Substitutions in a nanobody against an anti-sigma factor antagonist

The target is an anti-sigma factor antagonist from Actinokineospora.

Target sequence: MSAEPARLVVSHLAAVDGGHTVVLDGELDYQTAPDFVAVLDEIPVDDGARVDLDLAAVPFCDSAGIAALVRAYQLVNKGQGKLRVVAMDPRVRRTLELTGLAQLFTQP

Starting nanobody, numbered sequentially along the chain: QVQLQESGGGLVQAGGSLRLSCVASGRTFSVNNVVWFRQAPGKERKFVAAIFDDVEAYAESVKGRFTISRDNAKNTVHLQMNSLKPEDTAVYYCHSVDFEREEPYWGKGTQVTVSS

Every structure and effect on binding here is a computed judgement about a modelled interface, not a measurement.

Round 1. What do H95K, V97R and F99R, all in CDR3, do to the starting nanobody? Result: They are predicted to destabilize the complex greatly, so the starting design remains the parent, the best design so far. In it, His95 hydrogen-bonds to the backbone of target Leu98, Val97 rests on target Leu98 and Thr99, and Phe99 covers target Ser63, Ile66, Thr95 and Thr99. The variant cannot be placed reliably. Three positive charges probably suit this uncharged patch poorly.

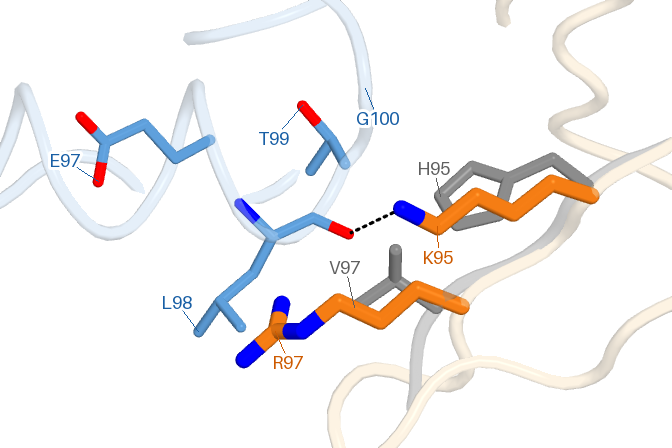
H95K and V97R near target Leu98 and Thr99, with old side chains gray, new ones orange and target residues blue. Each close-up shows one of several predicted models, with close polar atoms joined by dashes; the text goes by what most predictions agree on, which may be fewer bonds.

Round 2. How does the nanobody fare with E56T and Y58S in CDR2 and E100R in CDR3? Result: The trio is predicted to stabilize the complex and is carried forward. Glu56 only grazes target Gln74, whereas Thr56 makes a backbone hydrogen bond with it. Ser58 gives up the faint contacts of Tyr58. Arg100 lies against target Phe60, where Glu100 has no lasting partner. Arginine often pairs well with aromatic rings, but no single substitution can take the credit.

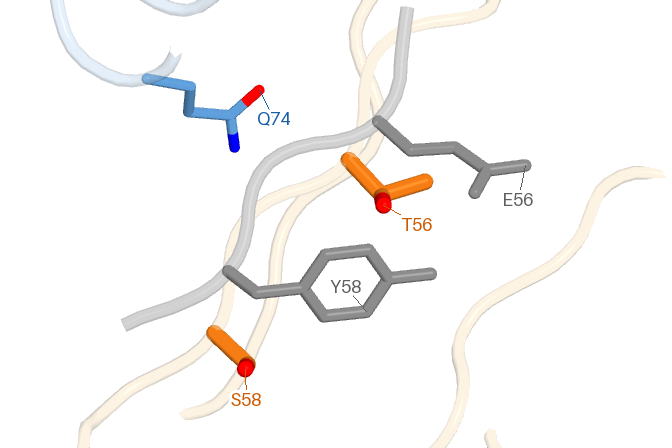
E56T and Y58S beside target Gln74.

Round 3. What follows from F99P in CDR3? Result: Proline is predicted to destabilize the complex, and the parent stays. The nanobody's Phe99 spans target Phe60, Asp62, Ser63, Ile66, Thr95 and Thr99, while Pro99 holds none of them steadily. New framework contacts with target Gln103 apparently cannot make up for the broad aromatic ring.

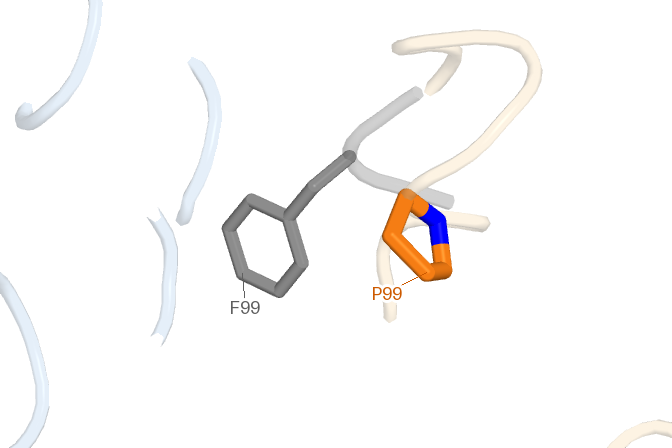
F99P, with the parent overlaid on the variant's pose.

Round 4. What is the effect of P104E in CDR3? Result: Predicted stability is essentially unchanged, so the parent keeps Pro104. Proline and glutamate both lean on target Leu98, suggesting that this contact does not require the proline ring.

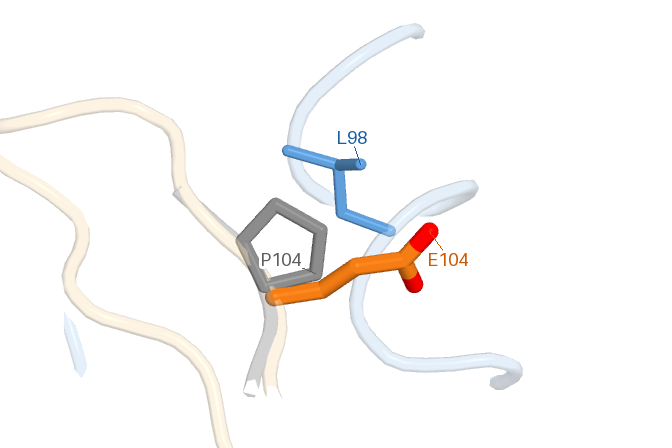
P104E next to target Leu98.

Round 5. What happens with A50R in CDR2? Result: It is predicted to destabilize the complex severely and is dropped. The nanobody's Ala50 just brushes target Leu101, and with arginine no dependable binding arrangement emerges. A long, charged side chain probably finds neither room nor a partner on this hydrophobic surface.

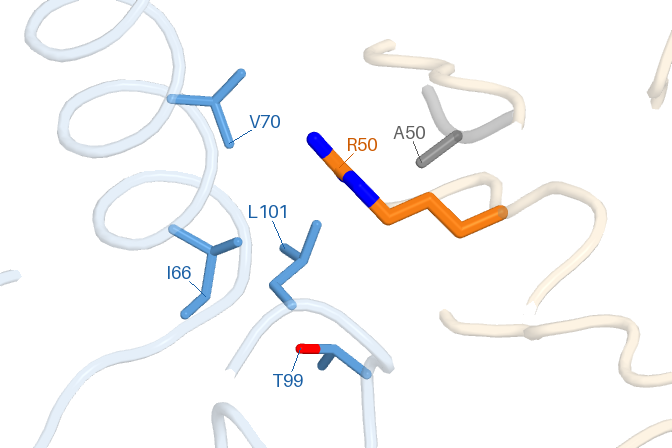
A50R near target Ile66, Val70, Thr99 and Leu101.

Round 6. How does E102D in CDR3 compare with the parent? Result: Aspartate is predicted to destabilize the complex and is not kept. The nanobody's Glu102 forms a salt bridge with target Arg94. Asp102 has the same charge but is one carbon shorter, and it merely grazes target Leu98. It seems to lose the bridge without offering useful packing in return.

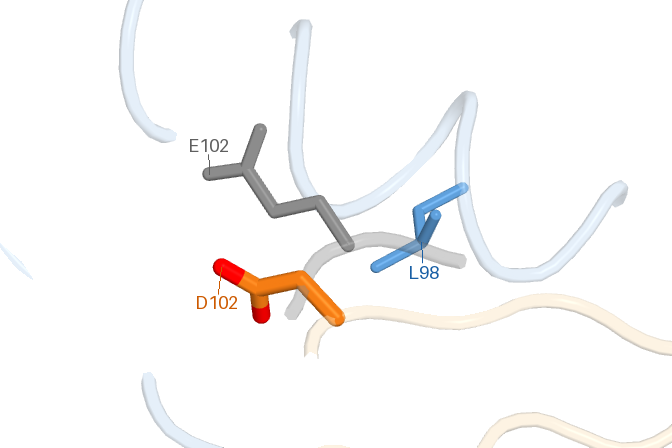
E102D near target Leu98, with the parent overlaid on the variant's pose.

Round 7. And E102L, at the same position? Result: Leucine is predicted to stabilize the complex, and this variant becomes the parent. The salt bridge goes, but Leu102 settles against Arg94, Thr95 and Leu98 on a target helix. Nonpolar packing here is apparently worth more than the charge pair, even though nanobody His95 and Val97 lose their packing on target Thr99.

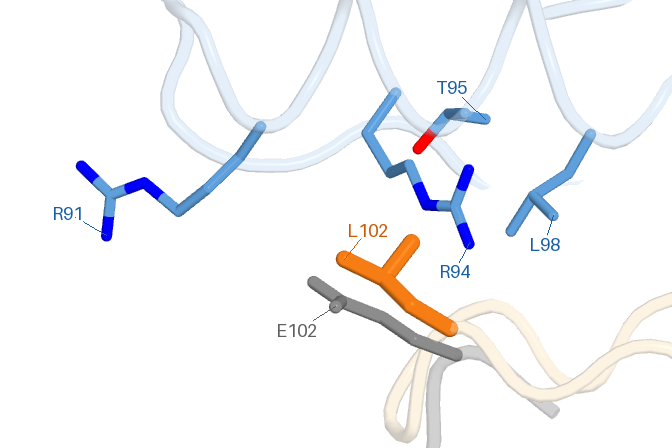
E102L among target Arg91, Arg94, Thr95 and Leu98.

Round 8. What do D53M, D54W and T56S do together in CDR2? Result: The set is predicted to destabilize the complex, leaving the parent in place. Asp53 hydrogen-bonds to target Ser63, and Asp54 forms a salt bridge with target Arg71. These links give way to packing: Met53 on target Tyr30 and Ala64, and Trp54 on target Val37, Ala67 and Arg71. Ser56 keeps the backbone bond to target Gln74. The lost polar links may explain the cost, though neither is tested alone.

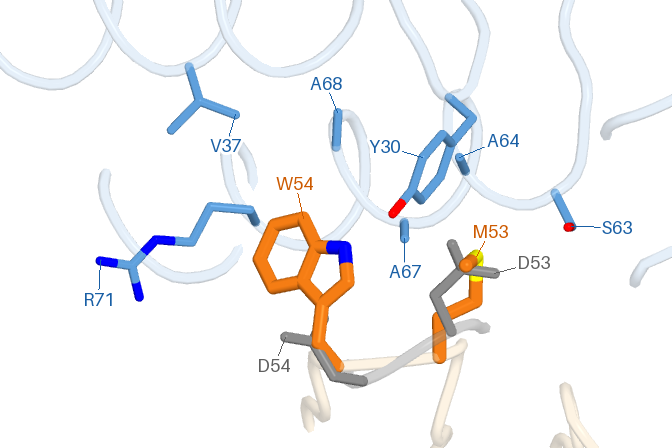
D53M and D54W near target Tyr30, Val37, Ser63, Ala64, Ala67 and Arg71.

Round 9. What comes of N32K in CDR1? Result: This substitution is predicted to destabilize the complex and is set aside. The nanobody's Asn32 has a backbone hydrogen bond with target Ser63, a residue that Lys32 scarcely reaches. The longer, charged side chain may seat the loop less well.

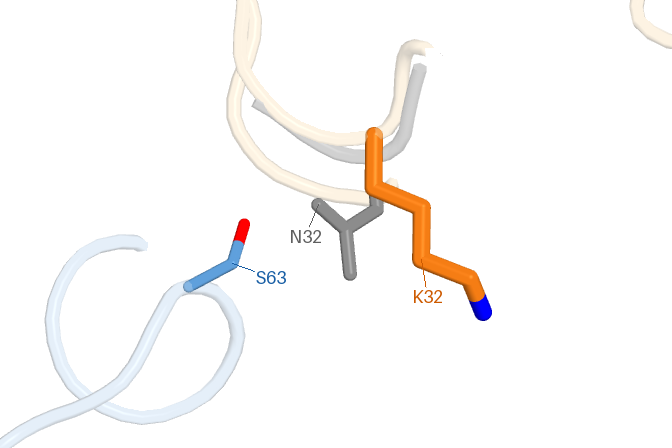
N32K beside target Ser63.

Round 10. What does A57L do in CDR2? Result: It is predicted to stabilize the complex and joins the parent. Ala57 makes only glancing contact with target Val70 and Gln74, whereas Leu57 presses against target Val70 and Leu101. It plausibly fills a hydrophobic space that alanine leaves open. Nanobody Val97 also regains its packing on target Thr99.

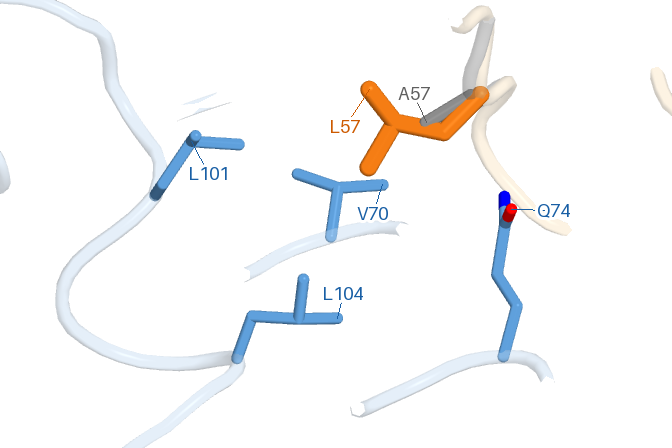
A57L among target Val70, Gln74, Leu101 and Leu104.

Round 11. How does T56S in CDR2 fare by itself? Result: The complex is predicted to be about as stable as before, and Thr56 stays. Both residues make the backbone hydrogen bond with target Gln74, so threonine's methyl group seems dispensable. This points to the substitutions at 53 and 54 as the likelier cost in round 8.

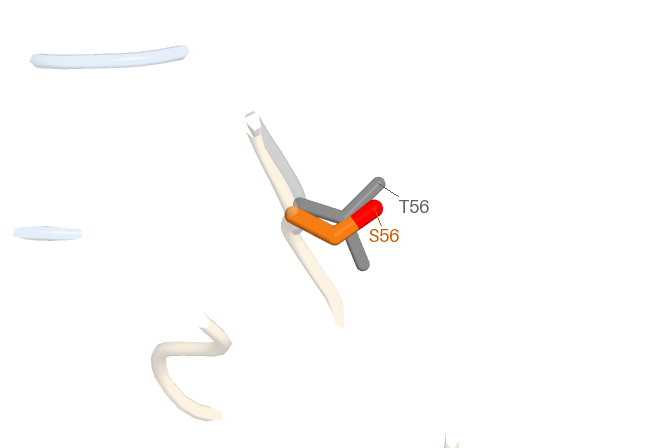
Close-up of T56S.

Round 12. What is the outcome of V97T in CDR3? Result: No appreciable change in stability is predicted, and the parent retains valine. Val97 sits against target Leu98 and Thr99, which the similarly shaped but more polar threonine touches only lightly. Close packing at this position appears to add little.

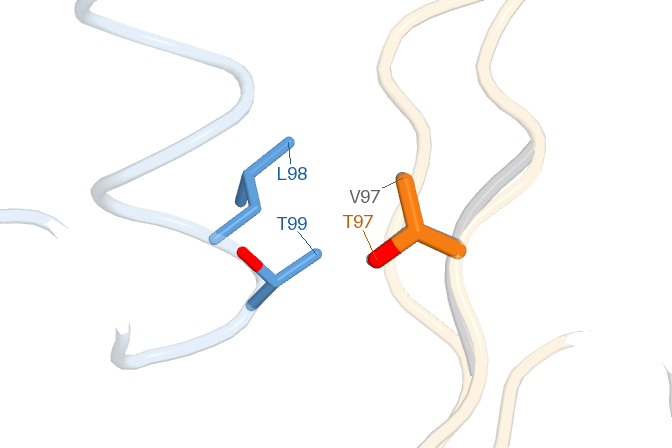
V97T beside target Leu98 and Thr99.

Round 13. What happens when N33R in CDR1 accompanies F52W and D53F in CDR2? Result: The combination is predicted to destabilize the complex strongly and is discarded. Trp52 keeps the contacts of Phe52 with target Ile66, Ala67, Thr99 and Leu101, and adds Val70. However, neither Arg33 nor Phe53 finds a steady partner, and the hydrogen bonds from nanobody Asn32 and Asp53 to target Ser63 vanish. Losing that anchor is a plausible cause, though the three effects cannot be separated.

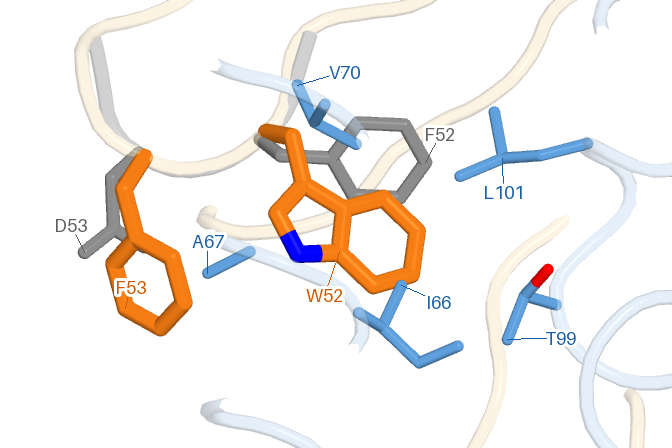
F52W and D53F with target Ile66, Ala67, Val70, Thr99 and Leu101, the parent overlaid on the variant's pose.

Round 14. What about N33Y alone in CDR1? Result: Tyrosine is predicted to destabilize the complex sharply, so Asn33 remains. The asparagine hardly meets target Ser63. Tyr33 hydrogen-bonds to the backbone of target Thr99 and packs against that residue and Leu101, but the nanobody shifts and its Asn32 loses hold of target Ser63. The bulky ring seems to gain its contacts by disturbing the overall fit.

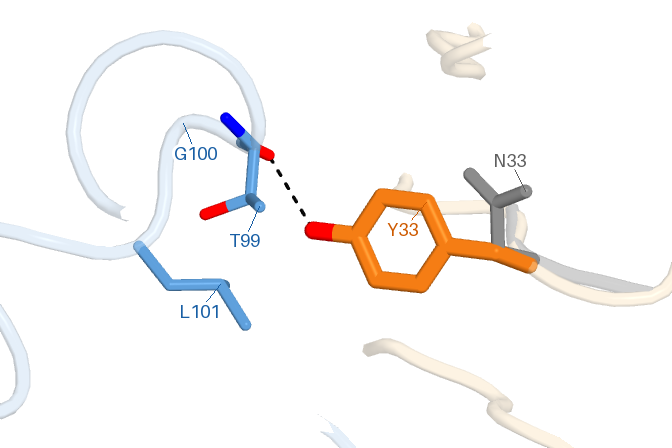
N33Y near target Thr99, Gly100 and Leu101, with the parent overlaid on the variant's pose.

Round 15. How do V55Y and T56N in CDR2 fare with H95W in CDR3? Result: Together they are predicted to destabilize the complex greatly, and none is kept. In the parent, Val55 rests on target Ala67 and Val70, Thr56 bonds to target Gln74, and His95 bonds to the backbone of target Leu98. The variant has no trustworthy modelled position. Two larger aromatics may crowd the interface, but there are no reliable contacts to confirm this.

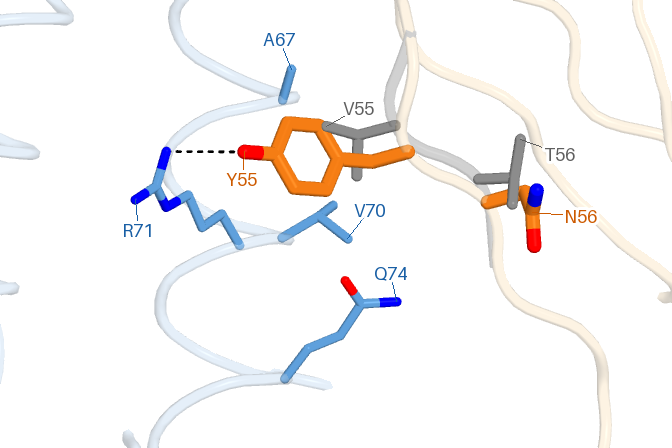
V55Y and T56N near target Ala67, Val70, Arg71 and Gln74.

Round 16. What does P104E do in the current parent? Result: Again the predicted stability barely moves, and Pro104 is retained. Either residue packs against target Leu98, so the position's tolerance holds with Leu57 and Leu102 in the nanobody.

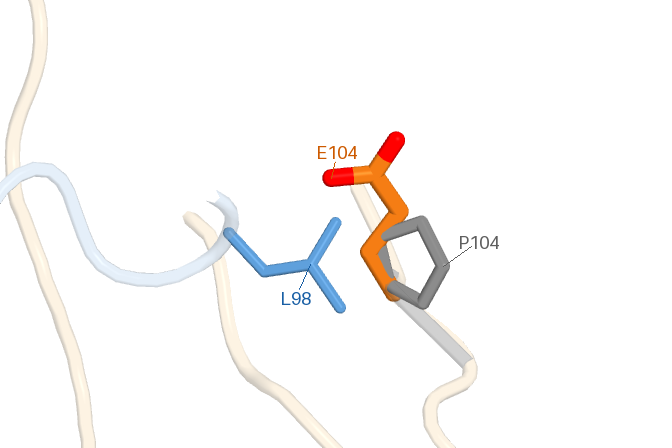
P104E alongside target Leu98.

Round 17. What does H95W in CDR3 do on its own? Result: It is predicted to destabilize the complex, though less than the trio in round 15, and the parent stands. Like His95, Trp95 hydrogen-bonds to the backbone of target Leu98, so the contacts do not explain the loss. The larger ring may simply fit less comfortably.

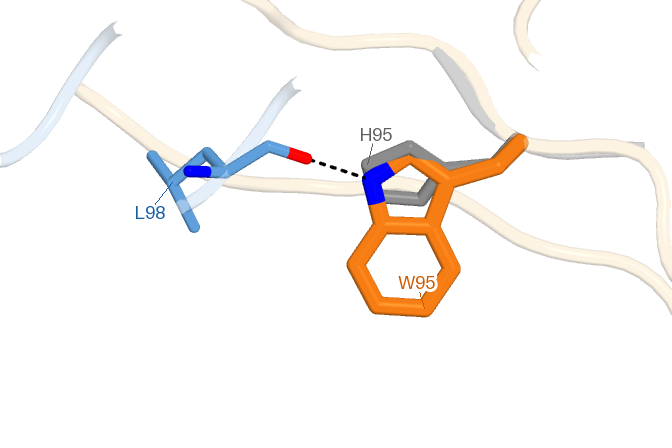
H95W beside target Leu98.

Round 18. What is the joint effect of N32R, D53G and F99M, one in each CDR? Result: They are predicted to destabilize the complex severely and are not adopted. Arg32 and Gly53 lose the hydrogen bonds that Asn32 and Asp53 make with target Ser63. Met99 keeps only target Asp62 and Ser63 from the wide footprint of Phe99. Weakening several neighbouring contacts at once probably accounts for the size of the loss.

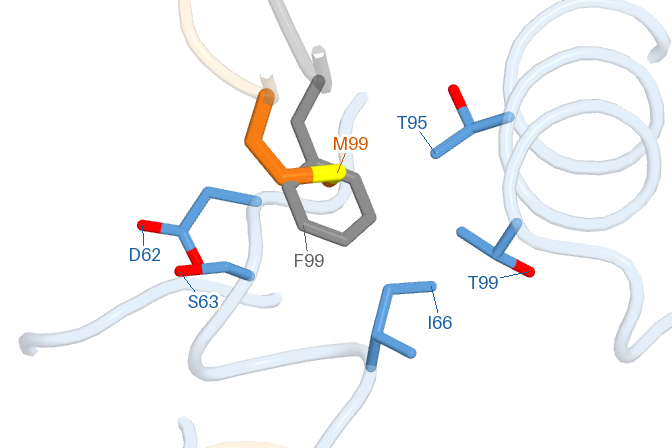
F99M near target Asp62, Ser63, Ile66, Thr95 and Thr99, with the parent overlaid on the variant's pose.

Round 19. What results from N32K and N33G in CDR1 with F99P in CDR3? Result: This variant is predicted to destabilize the complex, so the parent is unchanged. Here Lys32 preserves the backbone bond to target Ser63, and Gly33 skims that residue as Asn33 does. Pro99 reaches only target Phe60 and Asp62, losing the helix contacts of Phe99. N32K and F99P are each unfavorable alone in earlier parents, so either could contribute.

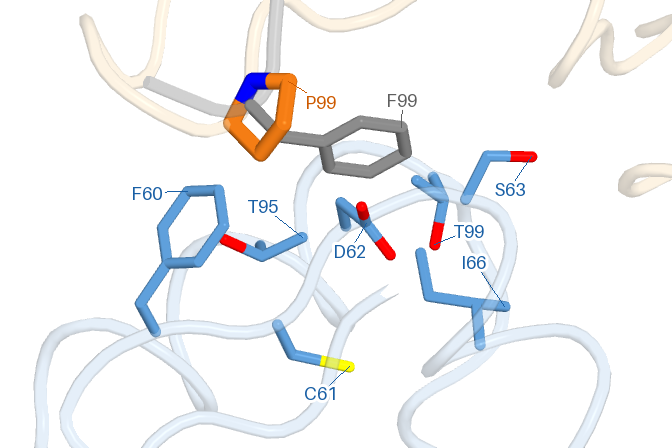
F99P near target Phe60, Asp62, Ser63, Ile66, Thr95 and Thr99.

The best design overall is the parent from round 10, carrying E56T, A57L, Y58S, E100R and E102L. Its interface is modelled with confidence, and its complex is predicted to be far more stable than the starting one.

Final sequence: QVQLQESGGGLVQAGGSLRLSCVASGRTFSVNNVVWFRQAPGKERKFVAAIFDDVTLSAESVKGRFTISRDNAKNTVHLQMNSLKPEDTAVYYCHSVDFRRLEPYWGKGTQVTVSS

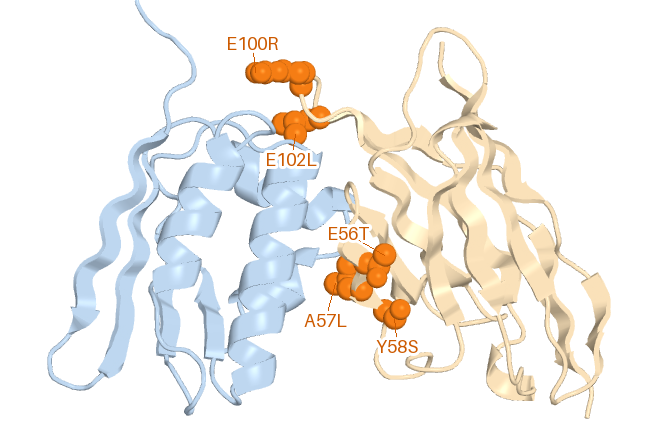
The final complex, with the target pale blue, the nanobody pale orange and side chains that differ from the start as orange spheres.

What does this target want from a binder? The predictions favor nonpolar cover for the helical surface formed by its Ile66, Ala67, Val70, Thr95, Leu98, Thr99 and Leu101. On the nanobody, that means a broad aromatic at 99, leucine at 57 against target Val70 and Leu101, and leucine at 102 along target Arg94, Thr95 and Leu98. Nanobody Phe52 and Val55 add to this cover, as do Val35 and the framework residues Phe37 and Phe47.

The predictions also favor keeping compact polar anchors: Asn32 and Asp53 at target Ser63, and His95 at the backbone of target Leu98. Threonine or serine serves at 56 beside target Gln74. Arg100 against target Phe60 belongs to a favorable set, though its own share is unknown. Position 97 tolerates threonine, and 104 tolerates glutamate.

They disfavor arginine at 50, a cluster of positive charges at 95, 97 and 99, tyrosine at 33, tryptophan at 95, lysine at 32, proline at 99 and aspartate at 102. Added bulk is predicted to help where it fills a nonpolar space and leaves the hydrogen bonds to target Ser63 intact.